Engineer: The target is a LuxR family transcriptional regulator from Bacillota.

Target sequence: MDMNKRKELIEAYKQIKTYMGVVQIKNNTNGKIFIDSYPNLKNKWFTLQMQLDMGRFANAQLQKDWKEFGSDAFTYEVLEQKEADKVTDIRWEVKQIIKPWLEKLQPYGDKGYNKPPKE

Starting nanobody binder: EVQLVESGGGLVQPGRSLTLSCAASGSITSNDSLGWYRQAPGKQRELVAAIYGEIIVYADSVKGRFTISRDNAKNSIYLQMNSLRPEDTALYYCARRRNTPRSKRYWGQGTQVTVSS

This is the structural model for those sequences.
Amino acid sequence: MDMNKRKELIEAYKQIKTYMGVVQIKNNTNGKIFIDSYPNLKNKWFTLQMQLDMGRFANAQLQKDWKEFGSDAFTYEVLEQKEADKVTDIRWEVKQIIKPWLEKLQPYGDKGYNKPPKE
Amino acid sequence: EVQLVESGGGLVQPGRSLTLSCAASGSITSNDSLGWYRQAPGKQRELVAAIYGEIIVYADSVKGRFTISRDNAKNSIYLQMNSLRPEDTALYYCARRRNTPRSKRYWGQGTQVTVSS
Repeated sequence: MDMNKRKELIEAYKQIKTYMGVVQIKNNTNGKIFIDSYPNLKNKWFTLQMQLDMGRFANAQLQKDWKEFGSDAFTYEVLEQKEADKVTDIRWEVKQIIKPWLEKLQPYGDKGYNKPPKE
Repeated sequence: EVQLVESGGGLVQPGRSLTLSCAASGSITSNDSLGWYRQAPGKQRELVAAIYGEIIVYADSVKGRFTISRDNAKNSIYLQMNSLRPEDTALYYCARRRNTPRSKRYWGQGTQVTVSS
């Protein structure tokens, strides 16, 4: 009895762990992608979809296509994640972890929704 | 497969209240979000309110007037609509969305709300 309760508590604790990382939203109709990084991926796809459904998303081009093509045209993928507890400076790491993905995927112009970097 | 049945729509005068109900006839898990959308004549369907676990969101146009709630025992969600205005006139849909990478949104058939003198 105590052993089963302890096992349940351990499993619940494991589910509390949070992850930071890099995500991709892809428009499957035109192939355009959007890449972003976040300090906490928990419920991120839900909150992004609600922002897009409300017309409040900061990226205007993605917001426009979300309304035009409908949400069912889009898929979400976590490209890379790290346990938040193992990251010393999450604000710094959020800015660093995305850079190789932006270089590799080039989500600009006809390929995607990201604004090209200045400089 | 989850089926969604809305009820509670009708014709009401401005300033009055209505409560919409949505009963789900299938398994709803912690990975599901439930929400209310509406479509006015000549307009696109828009989010009104959604609930996912403890997270609740509202469209700006209804914030402070509408309240979404969930009754897990009845496998239902509700939309309390107070201080109704003519611009709230629309077909209101209940929707379920799985919060997975390839989730699909499931819609009810809708219930009409008409706010008019």

Analyst: All the structures and outcomes here are computed predictions rather than measurements.

Engineer: The binder's Ser33, in CDR1, rests against Phe46 in a target helix. I claim the S33R mutant is a better binder than the starting sequence. Agree or disagree?

Analyst: Disagree; it is predicted to bind far worse. The mutant cannot be placed reliably on the target, so its contacts are unknown. Arginine may be hard to accommodate beside that ring.

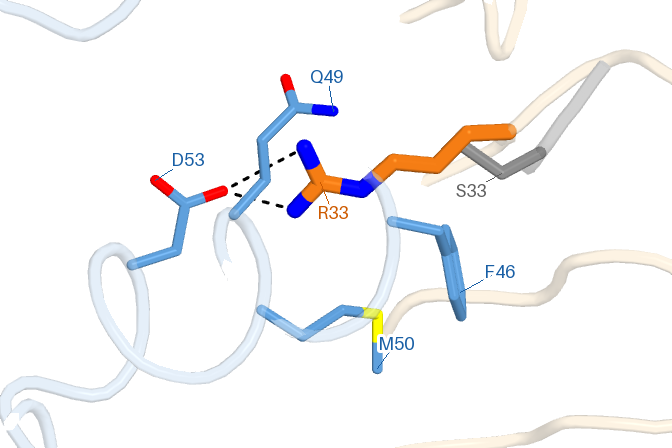
S33R near target Phe46, Gln49, Met50 and Asp53, with the old side chain gray, the new one orange and target residues blue. Throughout, dashed lines are the polar contacts of just the one model drawn; some don't hold up in repeat predictions, and the text doesn't count them.

Engineer: Tyr52 in the binder's CDR2 lies against target Asn43 and Phe46. Arg97 in CDR3 hydrogen-bonds to target Gln49 and forms a salt bridge with target Asp53. Give a verdict on Y52T with R97K: tighter, looser or the same?

Analyst: Looser, by prediction. Threonine touches target Phe46 but not Asn43, and lysine holds target Gln49 but loses the salt bridge. Binder Thr100 also loses its backbone hydrogen bond to target Trp45. Either substitution could be responsible.

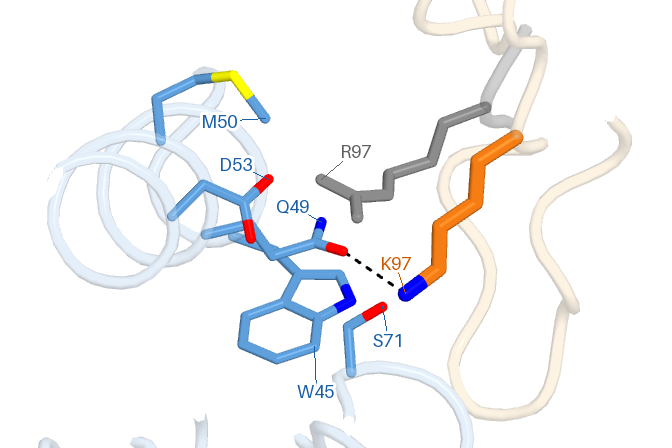
R97K with target Trp45, Gln49, Asp53 and Ser71.

Engineer: I'm thinking about G53R with R97Q. Binder Gly53 has no steady contact, while Arg97 engages target Gln49 and Asp53. Worth it?

Analyst: Probably, yes. A gain in binding is predicted, and this mutant becomes the parent sequence. Binder Arg53 hydrogen-bonds to target Asn43, while Gln97 keeps the bond to target Gln49 without the salt bridge. Binder Glu54 now pairs with target Lys42, and binder Val57 reaches target Phe46. A better-engaged CDR2 may outweigh the lost charge pair, though neither substitution can be credited alone.

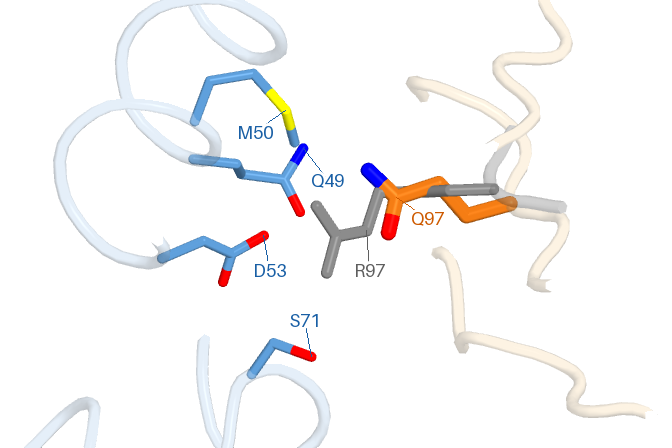
R97Q with target Gln49, Met50, Asp53 and Ser71.

Engineer: In this parent sequence, Ala50 of CDR2 touches target Phe46. After A50L, how well does the binder bind?

Analyst: Probably less well than before, the prediction says. Leucine reaches target Met50 as well as Phe46, but binder Val57, Arg102 and Lys104 lose target Met54, Thr75 and Asp72, respectively. The extra bulk may shift how the whole binder sits.

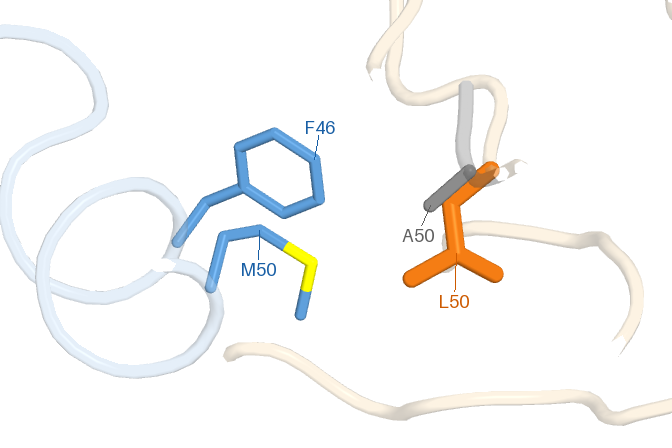
A50L beside target Phe46 and Met50.

Engineer: In CDR3, Pro101 bonds backbone to backbone with target Tyr76. Binder Arg105 forms a salt bridge with target Asp53 and hydrogen-bonds to target Ser71 and Asp72. True or false: P101M with R105H would boost affinity.

Analyst: False; predicted affinity goes down. Those hydrogen bonds survive, but histidine makes no salt bridge. It is shorter than arginine and mostly neutral, which could explain the decline, although the methionine may contribute.

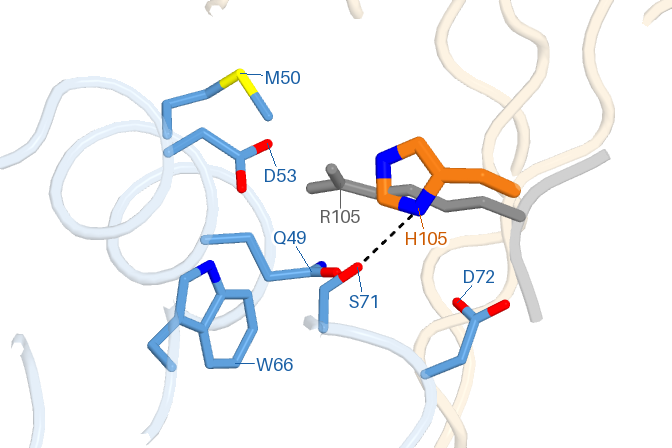
R105H with target Asp53, Trp66, Ser71 and Asp72.

Engineer: Back to binder Ser33, against target Phe46. Is S33D an improvement over the parent sequence?

Analyst: No, it is predicted to be a step backward. Aspartate still touches the ring, but binder Asn99 loses its hydrogen bond to target Gln49, and binder Arg105 fits less closely against target Ser71. A carboxylate is probably a poor neighbor for this aromatic surface.

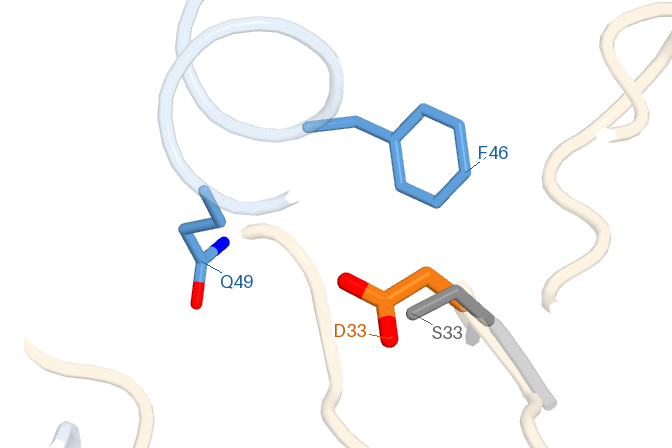
S33D beside target Phe46 and Gln49.

Engineer: Ile55 in CDR2 leans on target Asn43 and Phe46, and binder Arg105 holds target Asp53, Ser71 and Asp72. I claim I55S with R105K beats the parent sequence. Agree or disagree?

Analyst: Disagree; its modelled binding is worse. Serine still touches target Phe46 and hydrogen-bonds to target Asn43, which loses its bond to binder Arg53. Lysine keeps the salt bridge but drops the backbone bond to target Asp72. Less hydrophobic cover in CDR2 and the loss of arginine's broad bonding group are both plausible causes.

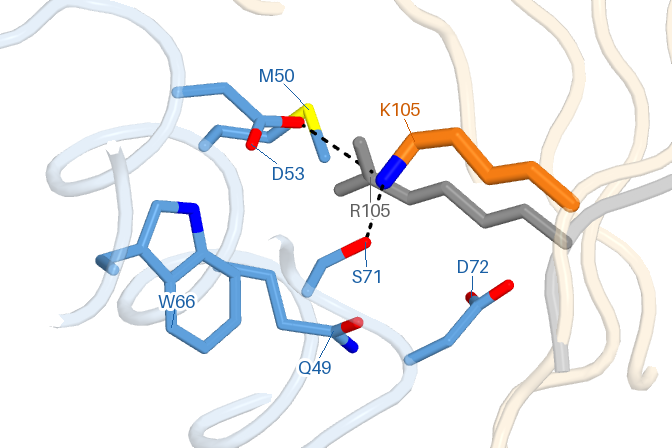
R105K with target Gln49, Asp53, Ser71 and Asp72.

Engineer: Ile51 in CDR2 only grazes target Phe46. Your verdict on I51F: tighter, looser or the same?

Analyst: The same, as computed. Phenylalanine hardly reaches the target either, so its larger surface probably goes unused. Binder Arg53 loses its bond to target Asn43 without evident cost.

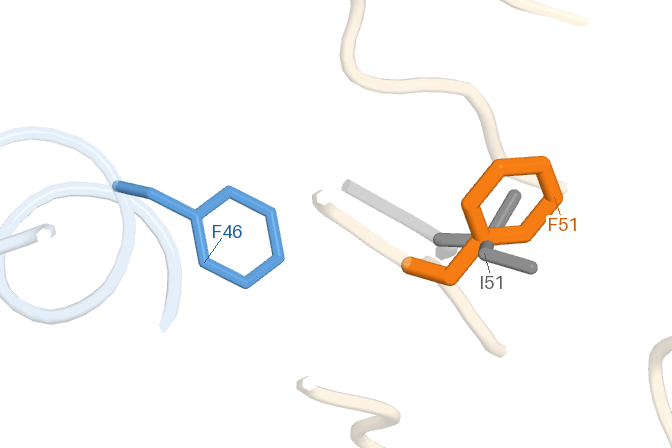
I51F with target Phe46.

Engineer: I'm considering S33K with N99D. Binder Ser33 touches target Phe46, and Asn99 in CDR3 hydrogen-bonds to target Gln49. Worth it?

Analyst: Not for binding; no change is expected, so the parent sequence stays. Lysine lies against target Phe46 and takes over the bond to Gln49, while aspartate finds no stable partner on the target. Binder Pro101 and Arg102 lose their contacts with target Tyr76 and Thr75. Gains and losses may cancel, and a long side chain can evidently fit at binder position 33 in this setting.

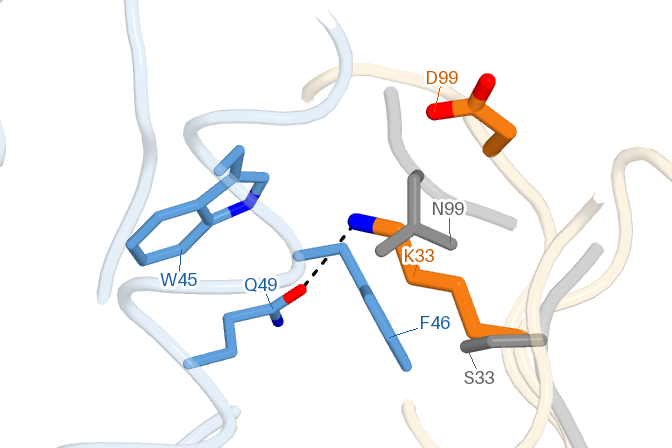
S33K and N99D with target Trp45, Phe46 and Gln49.

Engineer: Binder Ser33 and Ala50 both touch target Phe46. After S33D with A50F, how well does it bind?

Analyst: Far less well, according to the prediction, which gives no trustworthy arrangement of the complex. The aspartate is unfavorable alone, as is leucine at binder position 50, so negative charge and crowding around the same target ring may add up.

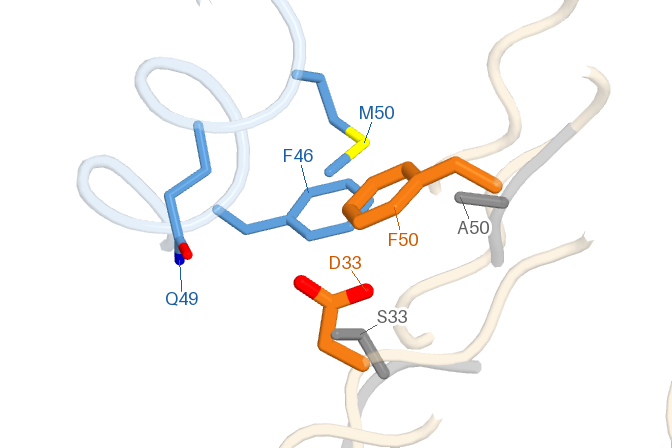
A50F and S33D laid onto the parent sequence's pose, with target Phe46, Gln49 and Met50.

Engineer: Binder Ala50 meets target Phe46, and binder Tyr52 covers both that ring and target Asn43. True or false: A50S with Y52M would raise affinity.

Analyst: False; computed affinity stays level, and neither is kept. Both new residues touch target Phe46, although methionine misses Asn43. Serine is probably small enough to fit, and methionine may replace much of tyrosine's nonpolar surface.

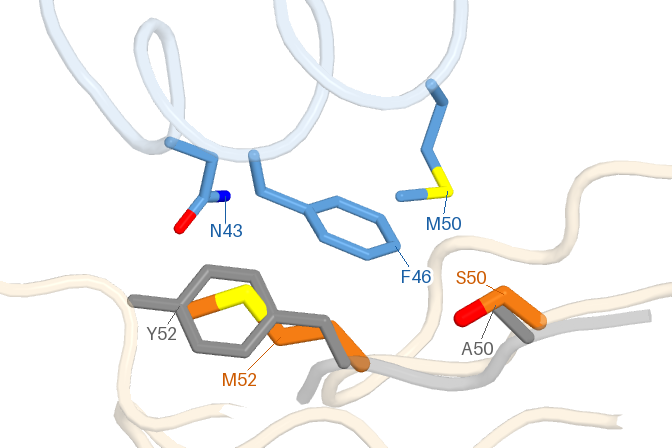
Y52M and A50S with target Asn43, Phe46 and Met50.

Engineer: Binder Ser33 and Ile55 both contact target Phe46, and the isoleucine also meets target Asn43. Is S33G with I55L an improvement over the parent sequence?

Analyst: No, the prediction is a step backward. Leucine preserves the isoleucine's contacts, but glycine scarcely reaches the ring. Binder Gln97 and Asn99 stop bonding to target Gln49, with Asn99 contacting target Asn43 and the Phe46 backbone instead. Removing the serine side chain may let the loops rearrange, though the pair doesn't isolate that effect.

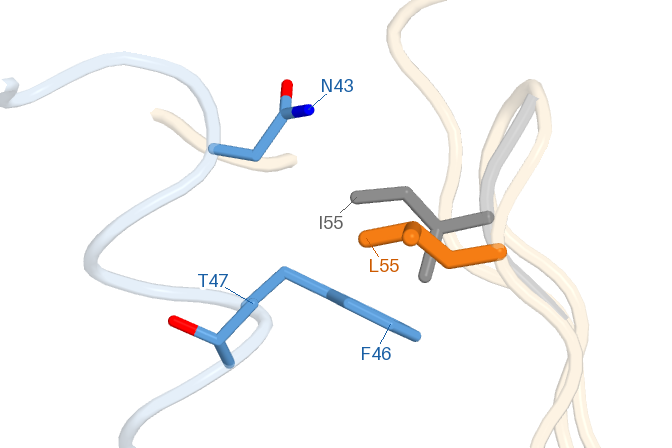
I55L with target Asn43, Phe46 and Thr47.

Engineer: Ser103 in CDR3 only brushes target Trp45 and Asp72. I claim S103G binds better than the parent sequence. Agree or disagree?

Analyst: Disagree; it is predicted to be about equal, so serine stays. Glycine has no lasting contact, and binder Asn99 and Arg102 release target Gln49 and Thr75. The serine side chain seems to contribute little in this parent sequence.

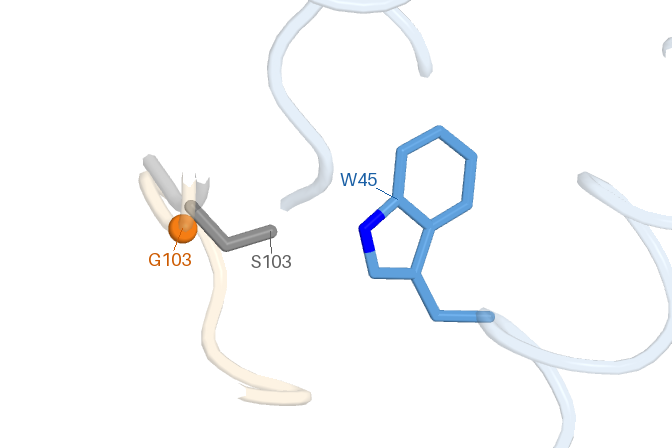
S103G near target Trp45.

Engineer: Take that lightly engaged Ser103 together with binder Arg105, the salt-bridge partner of target Asp53. Give a verdict on S103Y with R105Y: tighter, looser or the same?

Analyst: Much looser, as modelled. Binder Tyr103 makes no steady contact. Binder Tyr105 hydrogen-bonds to target Gln49 and Asp53 but cannot supply a positive charge, and the salt bridge from binder Glu54 to target Lys42 also disappears. Lost charge pairing and a bulkier CDR3 may both matter.

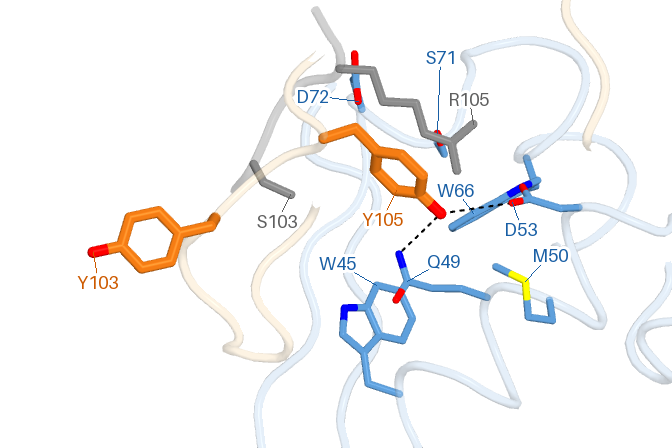
R105Y and S103Y with target Trp45, Gln49, Asp53 and Ser71.

Engineer: I'm thinking about E54D with T100S. Glu54 in CDR2 pairs with Lys42 in a target loop, and Thr100 in CDR3 skims target Trp45. Worth it?

Analyst: Not for binding; no change is predicted, and neither is carried forward. The shorter aspartate loses the salt bridge, while serine skims the tryptophan as before. That bridge seems dispensable, perhaps because water competes for both charges.

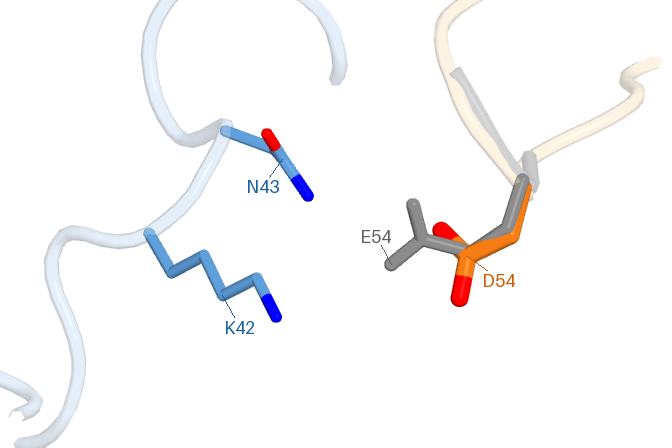
E54D near target Lys42 and Asn43.

Engineer: Binder Tyr52 lies on target Asn43 and Phe46, and binder Glu54 pairs with target Lys42. After Y52T with E54Q, how well does it bind?

Analyst: It is expected to bind far less well. Threonine retains only target Phe46, and glutamine trades the salt bridge for a hydrogen bond to target Asn43. Binder Arg53 and Val57 lose target Asn43 and Met50, respectively. Both mutants containing Y52T decline, which suggests threonine is too short here, but each carries another substitution.

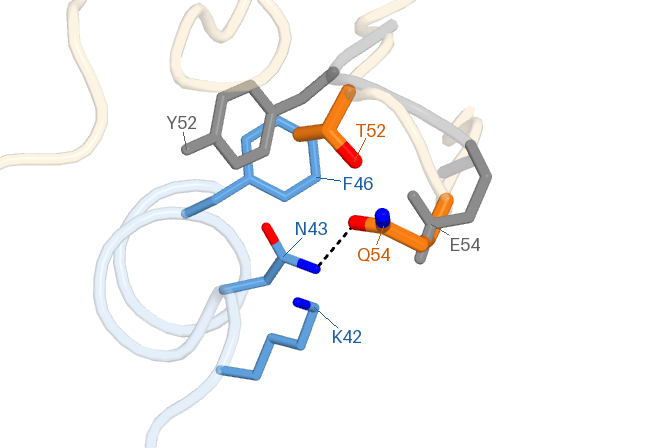
Y52T and E54Q with target Lys42, Asn43 and Phe46.

Engineer: Binder Pro101 makes a backbone hydrogen bond with Tyr76, on a target strand. True or false: P101S would boost affinity.

Analyst: True, predicted affinity goes up, and P101S joins G53R and R97Q in the parent sequence. Serine keeps that bond, and its hydroxyl also bonds to the Tyr76 backbone. Binder Ser103 settles against target Trp45, and binder framework residue Gln44 meets target Lys67. Removing proline's ring may let CDR3 lie more comfortably along the strand, with the hydroxyl helping to hold it.

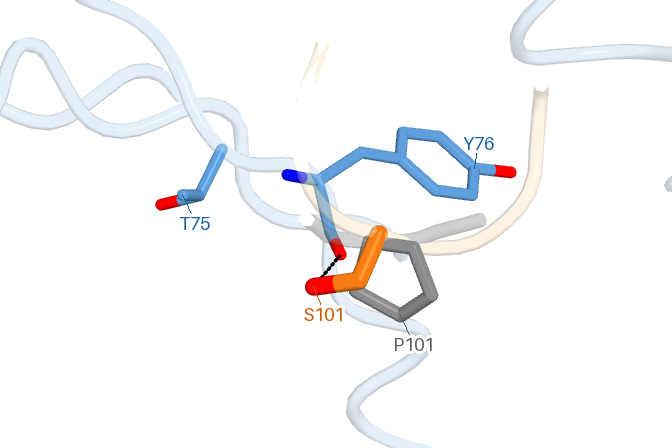
P101S beside target Thr75 and Tyr76.

Engineer: Binder Ser103 now touches target Trp45 and hydrogen-bonds to target Gln49 and the backbones of Ser71 and Phe74. Is S103R an improvement over this parent sequence?

Analyst: No, predicted binding falls. Arginine holds none of those contacts, and binder Ser101 loses its backbone pairing with target Tyr76. With the loop seated this closely, there is probably too little room for a large side chain.

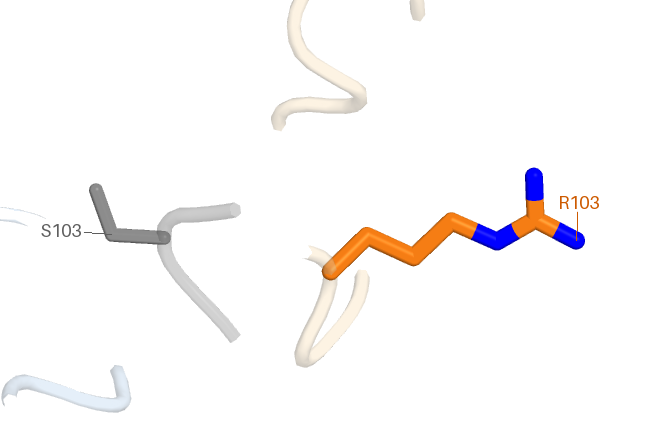
S103R with the old binder laid onto the new pose and no target residue near enough to draw.

Engineer: Binder Ile55 sits against target Asn43 and Phe46, while binder Asn99 touches that ring and hydrogen-bonds to target Gln49. I claim I55L with N99M is a better binder than the parent sequence. Agree or disagree?

Analyst: Agree, it is predicted to bind better, and both are kept. Leucine holds the same partners, and methionine lies against target Phe46. Binder positions 99 and 103 stop bonding to target Gln49, but binder Arg105 picks it up, and binder Lys104 regains target Asp72. More nonpolar surface around the ring may help. I55L also appears in the unfavorable mutant with S33G, so its own contribution is unresolved.

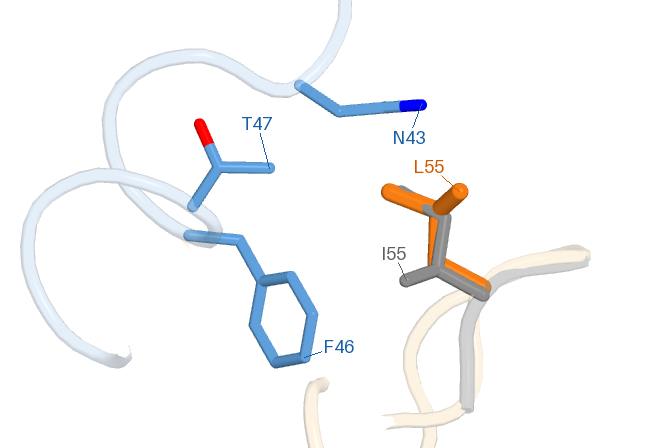
I55L beside target Asn43, Phe46 and Thr47.

Engineer: Which sequence comes out best overall?

Analyst: The one carrying G53R, I55L, R97Q, N99M and P101S. It is predicted to bind far better than the start, with a confidently modelled interface.

Final sequence: EVQLVESGGGLVQPGRSLTLSCAASGSITSNDSLGWYRQAPGKQRELVAAIYRELIVYADSVKGRFTISRDNAKNSIYLQMNSLRPEDTALYYCARQRMTSRSKRYWGQGTQVTVSS

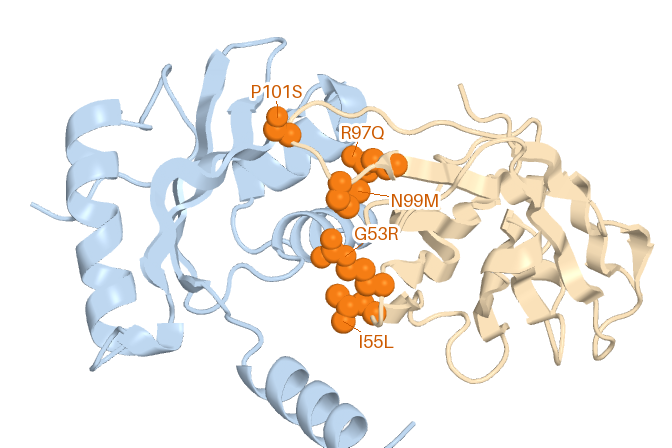
The whole final complex, with the target pale blue, the binder pale orange and side chains that differ from the start as orange spheres.

Engineer: What does this target want from a binder?

Analyst: The predictions favor a close, largely nonpolar fit around target Phe46. That means small residues at binder positions 33 and 50, tyrosine or perhaps methionine at 52, and hydrophobic side chains such as leucine at 55 with methionine at 99. Binder Leu47 and Val57 extend the patch over target Met50 and Met54.

Among polar contacts, they favor binder Arg105 facing target Asp53 and Ser71, and the combination of binder Arg53 and Gln97, which bond to target Asn43 and Gln49. Serine suits binder position 101, along the target strand at Tyr76. In the binder's framework, Tyr37 bonds to target Asp53 and Asp60 pairs with target Arg56, though no mutant tests their importance.

The predictions argue against arginine or aspartate at binder position 33 and bulky residues at 50 or 103. With less certainty, because the evidence comes from paired substitutions, they also disfavor glycine at 33, threonine at 52, and histidine, lysine or tyrosine in place of Arg105.